The target, small nuclear ribonucleoprotein E: MSGHRQRVMVQPINVIFKNLQQKTKVVIWLYDNAETRISGTIIGFDEFMNVVLDDAEEVYVGKAAAPGKTNRTIGRILLKGDNITLIQPAL

The starting design, a 64-residue minibinder: QLVIIFFNVSFEKAKELLERILKELGLNMSPEEVEEAIREGFEEAKKLGLSPKFPLAFYVELPQ

Here is the predicted structure of the unmutated complex.
Amino acid sequence: MSGHRQRVMVQPINVIFKNLQQKTKVVIWLYDNAETRISGTIIGFDEFMNVVLDDAEEVYVGKAAAPGKTNRTIGRILLKGDNITLIQPAL
Amino acid sequence: QLVIIFFNVSFEKAKELLERILKELGLNMSPEEVEEAIREGFEEAKKLGLSPKFPLAFYVELPQ
């Protein structure tokens, strides 16, 4: 097991790195909250897929959405990789 | 280029999530295309020597 497997390289980390270099705005879906997503610009990440977003906002979907309810500004946050289900581009 | 990154999801969950995203974005993929895209993602992740000890992640390119 150990010794012949140095580390795991996956293409998703290369995609995240490209987003960081291009300062791409993304929307992140959360594992424990299907009614709120986090939008922001990726400015950092680590080997555990923890992600730092800048200019972050809470985005309300489904039952959390309401007429006149706007995104809530958060600023800069760290999202634990274990809580990330999906990262998509912001359109 | 539209690229979705999935984290630690089963094949069935990834299929559900991808179908939901496609609907939200007004994009079309046949059910067969959805399954093939997800299968290719899992196969590529496996070829890279993924371990259960690390977050399993893969990506899918969306049509545009």
């Amino acid at each position: 097991m150990s010794g012949h497997r140095q580390r795991v390289m996956v293409q998703p980390i290369n995609v995240i790195f490209k987003n960081l270099q291009q300062k791409t705005k993304v929307v992140i879906w959360l594992y424990d909250n299907a009614e709120t997503r986090i939008s922001g610009t990726i400015i950092g990440f680590d080997e555990f897929m923890n992600v730092v977003l800048d200019d972050a906002e809470e985005v309300y979907v489904g039952k959390a959405a309401a007429p006149g309810k706007t995104n809530r500004t958060i600023g800069r946050i760290l999202l634990k990789g274990d809580n990330i289900t999906l990262i998509q581009p912001a359109l | 280029q539209l690229v979705i990154i999935f984290f630690n999801v089963s094949f069935e969950k990834a299929k559900e999530l991808l179908e939901r995203i496609l609907k939200e974005l007004g994009l079309n993929m046949s059910p067969e295309e959805v399954e093939e895209a997800i299968r290719e993602g899992f196969e590529e992740a496996k070829k890279l020597g993924l371990s259960p000890k690390f977050p399993l992640a893969f990506y899918v390119e969306l049509p545009q």

The site centred on a target strand. The binder's first strand paired with it, with backbone hydrogen bonds from I5 to target I87 and from F7 to target T85. The binder's first helix covered target W29 and reached target R37, while its second helix and second strand lay against the target's N-terminal stretch, around M9, V10, P12 and V15. All structures and outcomes here were computed, and none has experimental support.

## Mutant 1: F7N, P55A, F58E

The way I see it, F7N, P55A and F58E together were a large loss for predicted binding. Binder F7 had rested against target M49, I84, T85 and I87, loop residue P55 had also touched target M49, and F58 on the second strand had no regular partner. The mutant could not be placed reliably on the target. Polar asparagine probably suited that greasy patch poorly, though any of the three could have contributed.

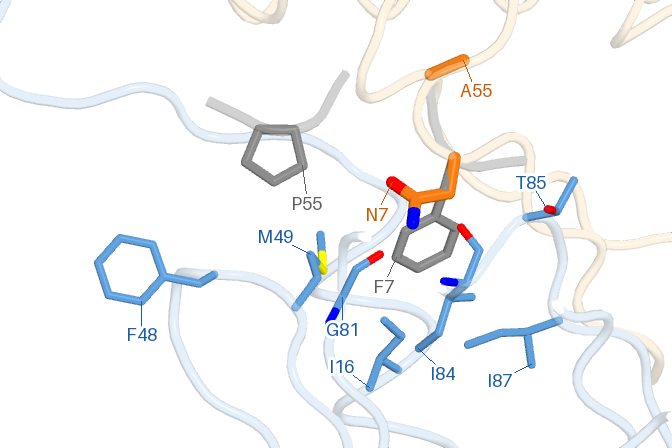
F7N and P55A laid onto the earlier pose near target I16, F48, M49, I84, T85 and I87, with old side chains gray, new ones orange and target residues blue. Dashes in these pictures mark polar contacts in a single prediction; the description keeps to bonds found in a majority of the models.

## Mutant 2: E24R

Compared with the working design, still the starting sequence, E24R produced looser predicted binding. E24, on the binder's first helix, had leaned on target W29 and formed a salt bridge with target R37. With arginine, no dependable pose emerged, plausibly because an attractive charge pair had become a repulsive one.

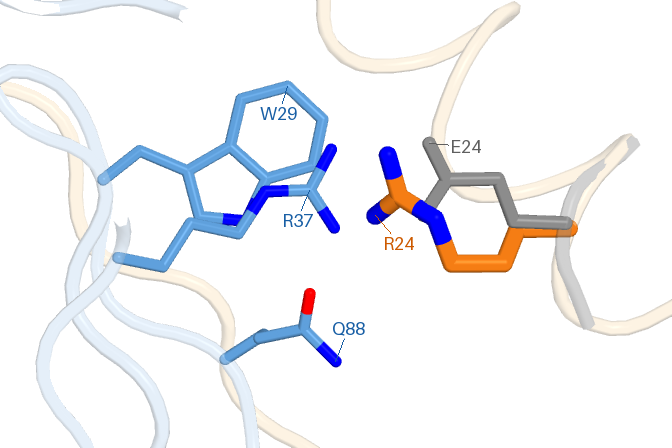
E24R laid onto the earlier pose beside target W29, R37 and Q88.

## Mutant 3: R20Q, I21L, L50Y

In the model, R20Q, I21L and L50Y made the binder stickier toward the target. Both first-helix positions stayed on target W29, and L21 also reached target Q88, although binder L17 lost target L86. Loop position 50 went from grazing target V10 to having no steady partner. Leucine's shape may have fitted better, or removing a positive charge near target R37 may have helped. All three were carried forward.

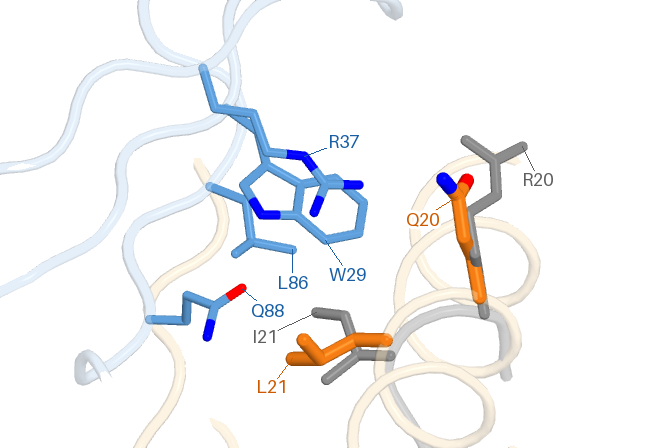
I21L and R20Q with target W29, R37, L86 and Q88.

## Mutant 4: L17I, L21F

With L17I and L21F, recognition of the target was predicted to deteriorate sharply. In the first helix, position 17 traded target W29 and T85 for L86, while F21 kept target W29 and Q88. The binder shifted, bringing its F58 onto target V8 and its Y59 onto target R7. I suspect the bulkier ring changed how the helix sat, but the substitutions were not tested separately.

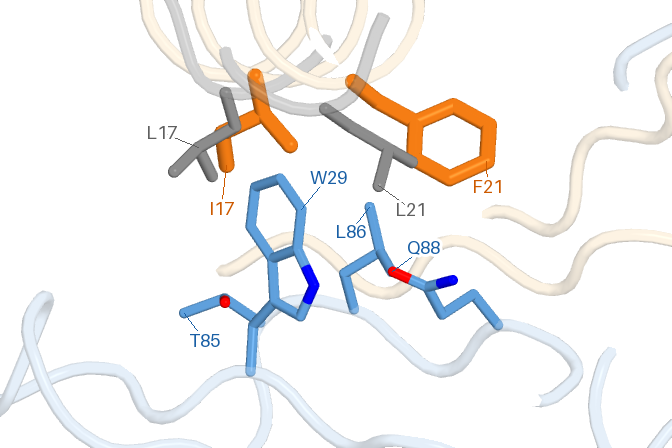
L17I and L21F with target W29, T85, L86 and Q88.

## Mutant 5: I5L, F6W

I read I5L with F6W as a loss for modelled binding. Binder I5 had touched target V15 and I16 and hydrogen-bonded to I87, whereas L5 met target L86 instead. Position 6 moved from target L86 to M49 and I84, and binder F7 stopped packing against target T85 and I87. The first strand appeared to have slipped out of its pairing, perhaps to accommodate tryptophan.

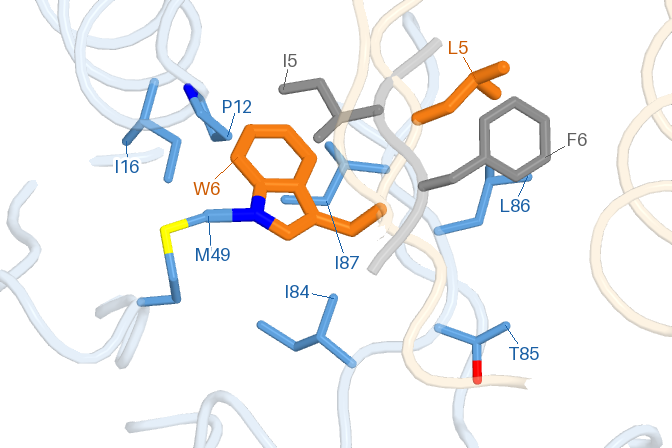
I5L and F6W among target P12, I16, M49, I84, T85, L86 and I87.

## Mutant 6: V3T

Against the working design, V3T gave tighter predicted binding. Valine and threonine at this first-strand position both merely brushed target V15, I87 and P89, so the contacts did not explain the gain. Threonine kept the branched shape while replacing a methyl with a hydroxyl, which might suit a partly exposed spot. V3T was kept.

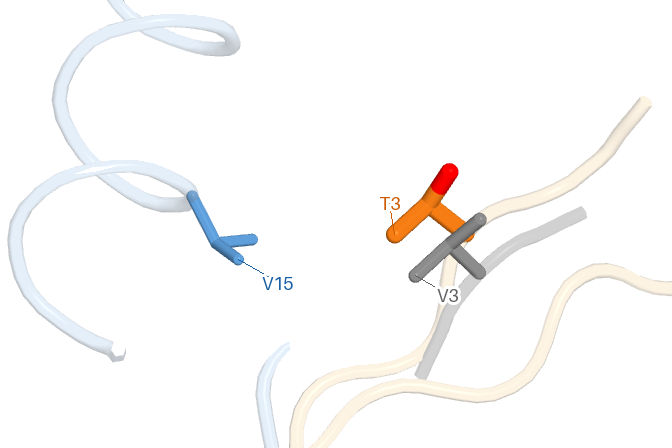
V3T beside target V15.

## Mutant 7: I5T, F58Y

As computed, I5T and F58Y left the binder much less sticky toward the target. T5 retained the backbone hydrogen bond to target I87 but lost the packing against target V15. Binder I4 also lost target Q88, while Y50 picked up target Q11. Neither aromatic at position 58 steadily touched the target, so the loss of hydrophobic surface at position 5 seemed the likelier cause.

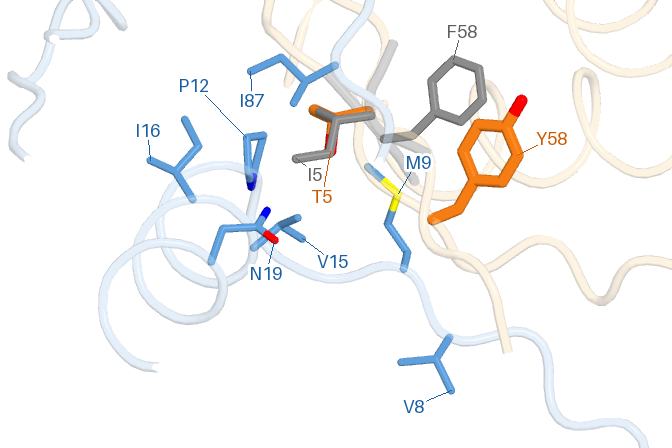
I5T and F58Y with target V8, M9, P12, V15, I16, N19 and I87.

## Mutant 8: Y59E

Once Y59E was made, recognition was expected to deteriorate. The second-strand tyrosine had only skimmed target V8, M9 and V15, and glutamate settled against target V10 in a shifted pose. Binder Y50 and L56 gained target M9, and P55 gained target P12, but L2 and I4 lost target L91 and Q88, respectively. The new loop contacts apparently did not make up for loosening the first strand.

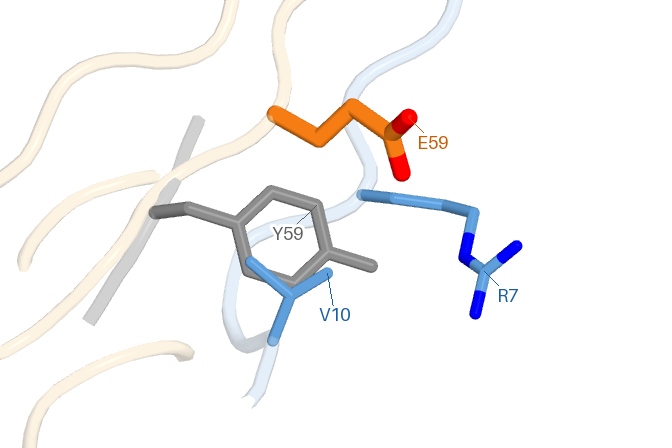
Y59E near target R7 and V10, with the old binder laid onto the new pose.

## Mutant 9: I5V, M29S

To my eye, I5V with M29S was a heavy loss for predicted binding. V5 preserved both the contact with target V15 and the hydrogen bond to target I87, and binder loop position 29 had no steady contact before or after. Binder P55 did lose target M49, but that hardly explained so large a drop. A shorter side chain at 5, or poorer internal packing without methionine, could have mattered.

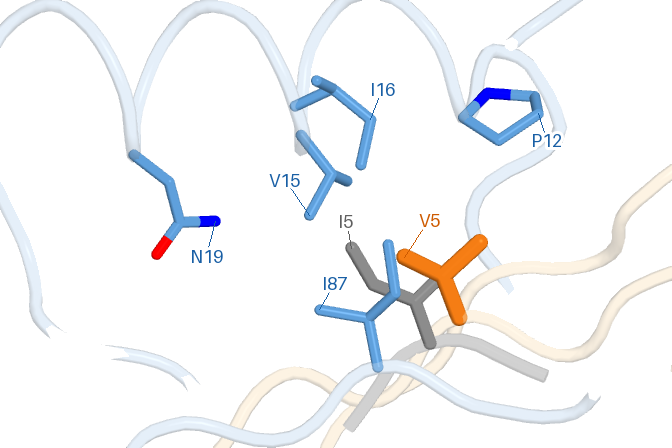
I5V with target P12, V15, I16, N19 and I87.

## Mutant 10: I5L, F7I

Relative to the working design, I5L and F7I produced tighter modelled binding. Where I5 had packed only against target V15, L5 reached target P12, V15, I16 and I87. The smaller I7 held target M49 and I84 but gave up packing against T85 and I87, and both backbone hydrogen bonds survived. Elsewhere, binder V9 gained target T85 and E44 formed a salt bridge with target R7, while L21 lost target Q88 and A57 lost target P12.

The two side chains may have shared the hydrophobic surface more comfortably. I5L had fared differently alongside F6W, a reminder that a combination says little about either member alone. I5L and F7I both joined the working design.

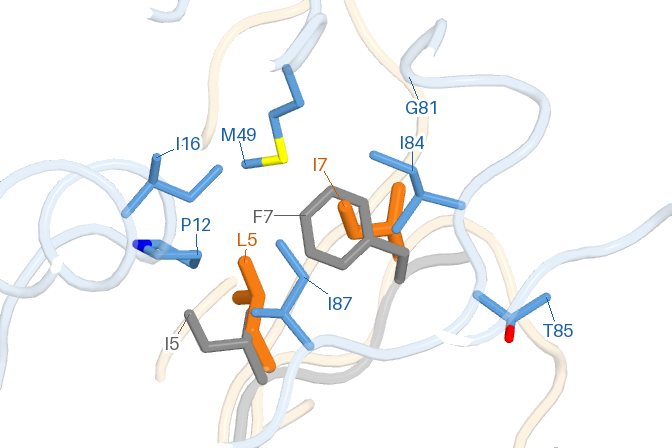
F7I and I5L with target P12, I16, M49, G81, I84, T85 and I87.

## Mutant 11: F6L

In the prediction, F6L rendered the binder less sticky. Leucine still touched target L86, and binder I7 gained target I87. However, T3 lost the contact it had by then made with target V15, and E44 stopped packing against target R7 and M9. The phenyl ring may have helped seat the binder in a way that leucine could not.

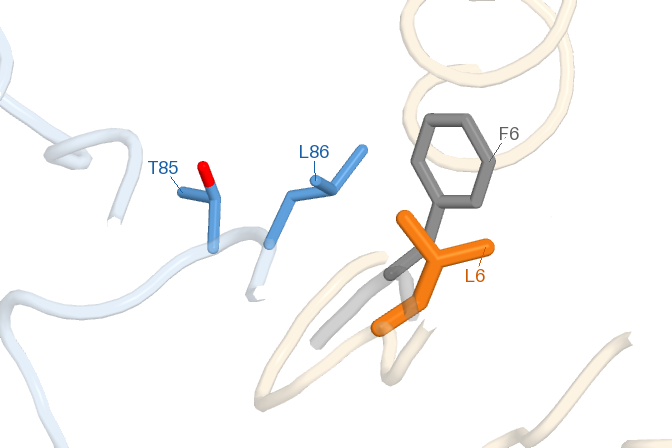
F6L beside target T85 and L86.

## Mutant 12: L17E, F58R

With L17E and F58R in place, predicted recognition deteriorated severely. Binder L17 had lain against target W29 and F58 had grazed target P12, but the mutant had no trustworthy pose. Both substitutions put a charge where a hydrophobic side chain had been, which could have disturbed the interface or the binder's own fold.

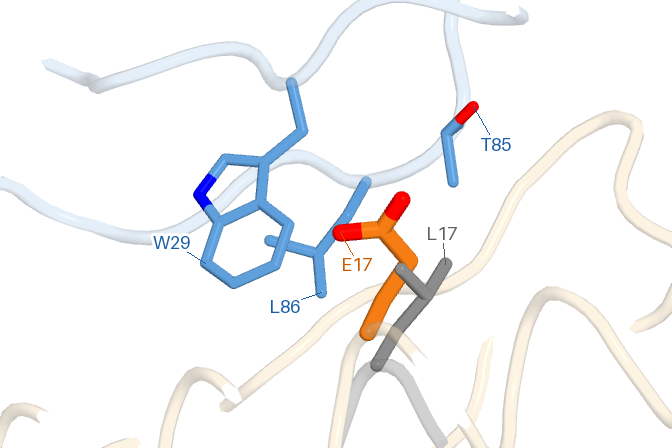
L17E with target W29, T85 and L86.

## Mutant 13: L17A

As I see it, L17A was a non-event for predicted binding. Alanine still touched target W29, suggesting that leucine's full bulk was unnecessary here. The previous mutant had therefore probably suffered from the added charge at 17, from F58R, or from both. The working design retained L17.

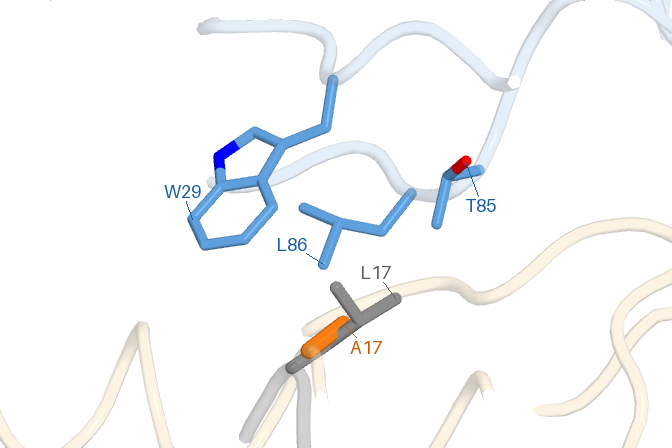
L17A with target W29, T85 and L86.

## Mutant 14: G41W, A57V

Compared with the working design, G41W and A57V gave far looser computed binding. On the second strand, V57 kept target M49 and added P12, while binder I7 gained target I87 and Y59 gained target M9 and Q11. On the second helix, G41 had lightly touched target R7, whereas W41 found no steady partner. Nearby, binder E44 lost its salt bridge to target R7 and its packing against R7 and M9. Tryptophan may have crowded out that target segment, outweighing the added contacts.

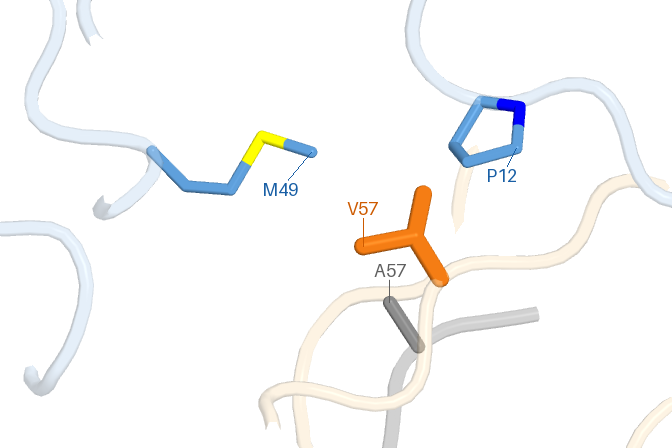
A57V beside target P12 and M49.

## Mutant 15: F6Y

In the model, F6Y made the binder far less sticky. Tyrosine met target L86 as phenylalanine had, and the only contact lost was binder E44's packing against target R7, which seemed too little to explain the drop. The added hydroxyl may have been buried without a hydrogen-bond partner.

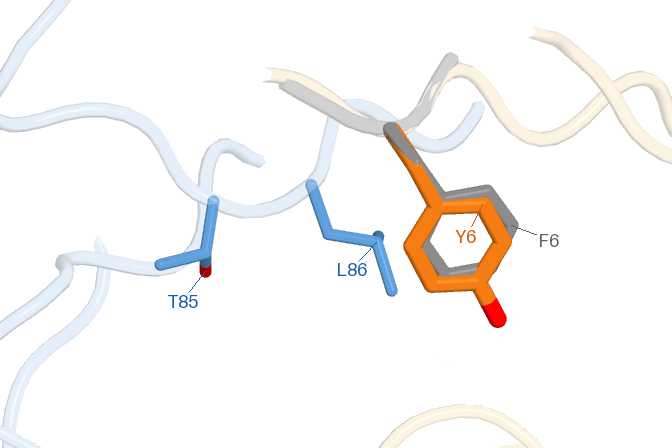
F6Y beside target T85 and L86.

## Mutant 16: F54V

After F54V, recognition was predicted to continue essentially unaltered. Binder F54, in a loop, had rested against target F48, while valine made no lasting contact. That aromatic pairing was apparently dispensable, though F54 stayed in the working design.

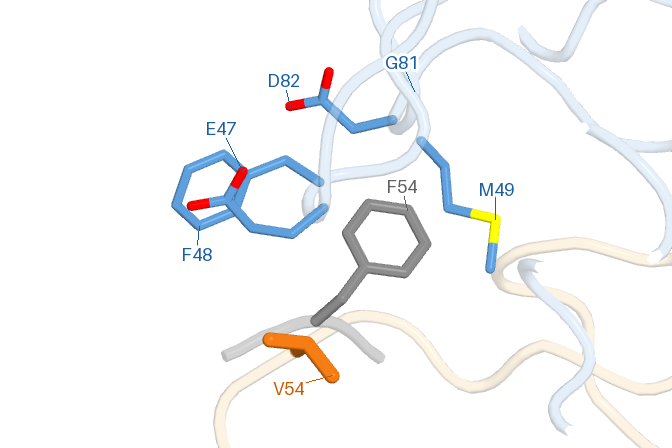
F54V near target E47, F48, M49, G81 and D82.

## Mutant 17: L56P

I counted L56P as a gain for predicted binding. Neither residue at this loop position steadily touched the target, but the neighbouring binder A57 regained target P12. Proline restricts the backbone, so it may have steadied the entry into the second strand. L56P was carried forward.

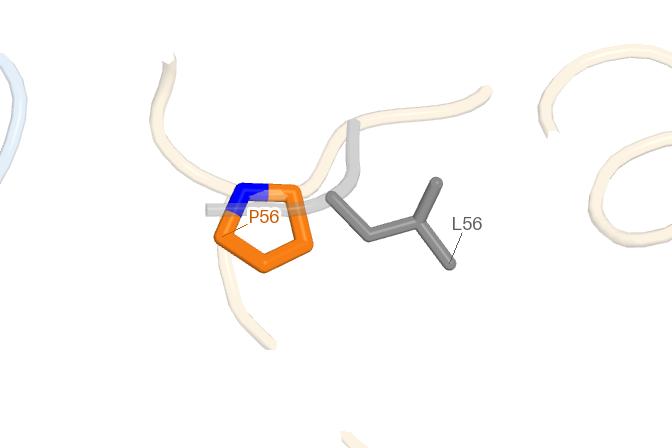
L56P, with no target residue close enough to be drawn.

## Mutant 18: T3F

Set against the working design, T3F produced much looser predicted binding. T3 had sat against target V15, whereas phenylalanine only grazed target I87 and P89. Binder E40 gained target R5, but Y59 lost its hydrogen bonds with target R7, V8 and V10. A large ring here probably disrupted how the target's N-terminal stretch lay against the binder.

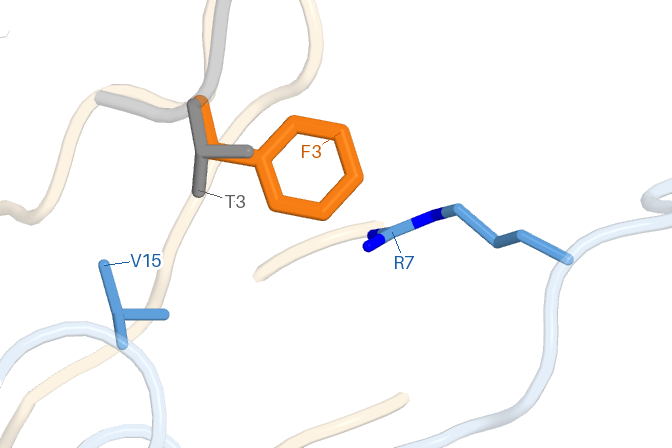
T3F with target R7 and V15.

## The final design and what the target favored

The best design overall was mutant 17: QLTILFINVSFEKAKELLEQLLKELGLNMSPEEVEEAIREGFEEAKKLGYSPKFPPAFYVELPQ

It carried V3T, I5L, F7I, R20Q, I21L, L50Y and L56P. Its interface was modelled with confidence, and its predicted binding was far better than that of the starting design.

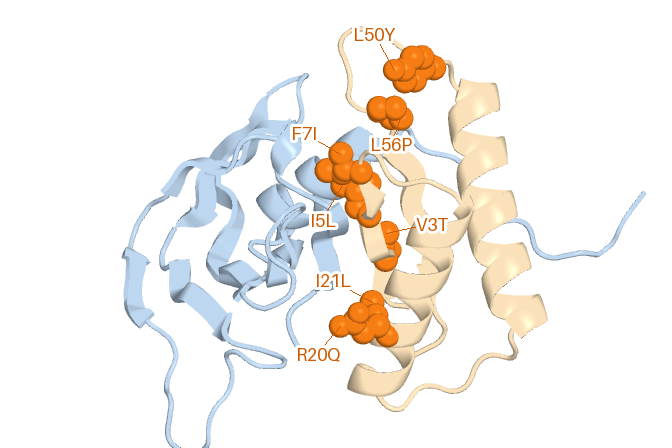
The final complex, with the target pale blue, the binder pale orange and side chains that differ from the start as orange spheres.

The predictions favored a first strand hydrogen-bonded to target T85 and I87, with well-fitted hydrophobic side chains. That meant leucine at binder position 5 against target P12, V15, I16 and I87, paired with isoleucine at 7 against target M49 and I84. Phenylalanine did best at 6, against target L86, and small, polar threonine at 3.

On the first helix, the favored design covered target W29 with L17, Q20, L21 and E24, the last supplying a negative charge for target R37. On the other side, binder E40 and E44 formed salt bridges with target R7, L48 lay against target M9, V10 and Q11, and Y59 hydrogen-bonded to the same stretch. Proline was preferred at binder position 56, while 17 and 54 tolerated smaller nonpolar residues.

The predictions argued against arginine at binder position 24, a bulky ring at 3, leucine or tyrosine at 6, and glutamate at 59. With less certainty, because they appeared only in combinations, they also disfavored smaller or polar residues at 5, asparagine at 7, charges at 17 and 58, and added bulk at 6, 21 and 41.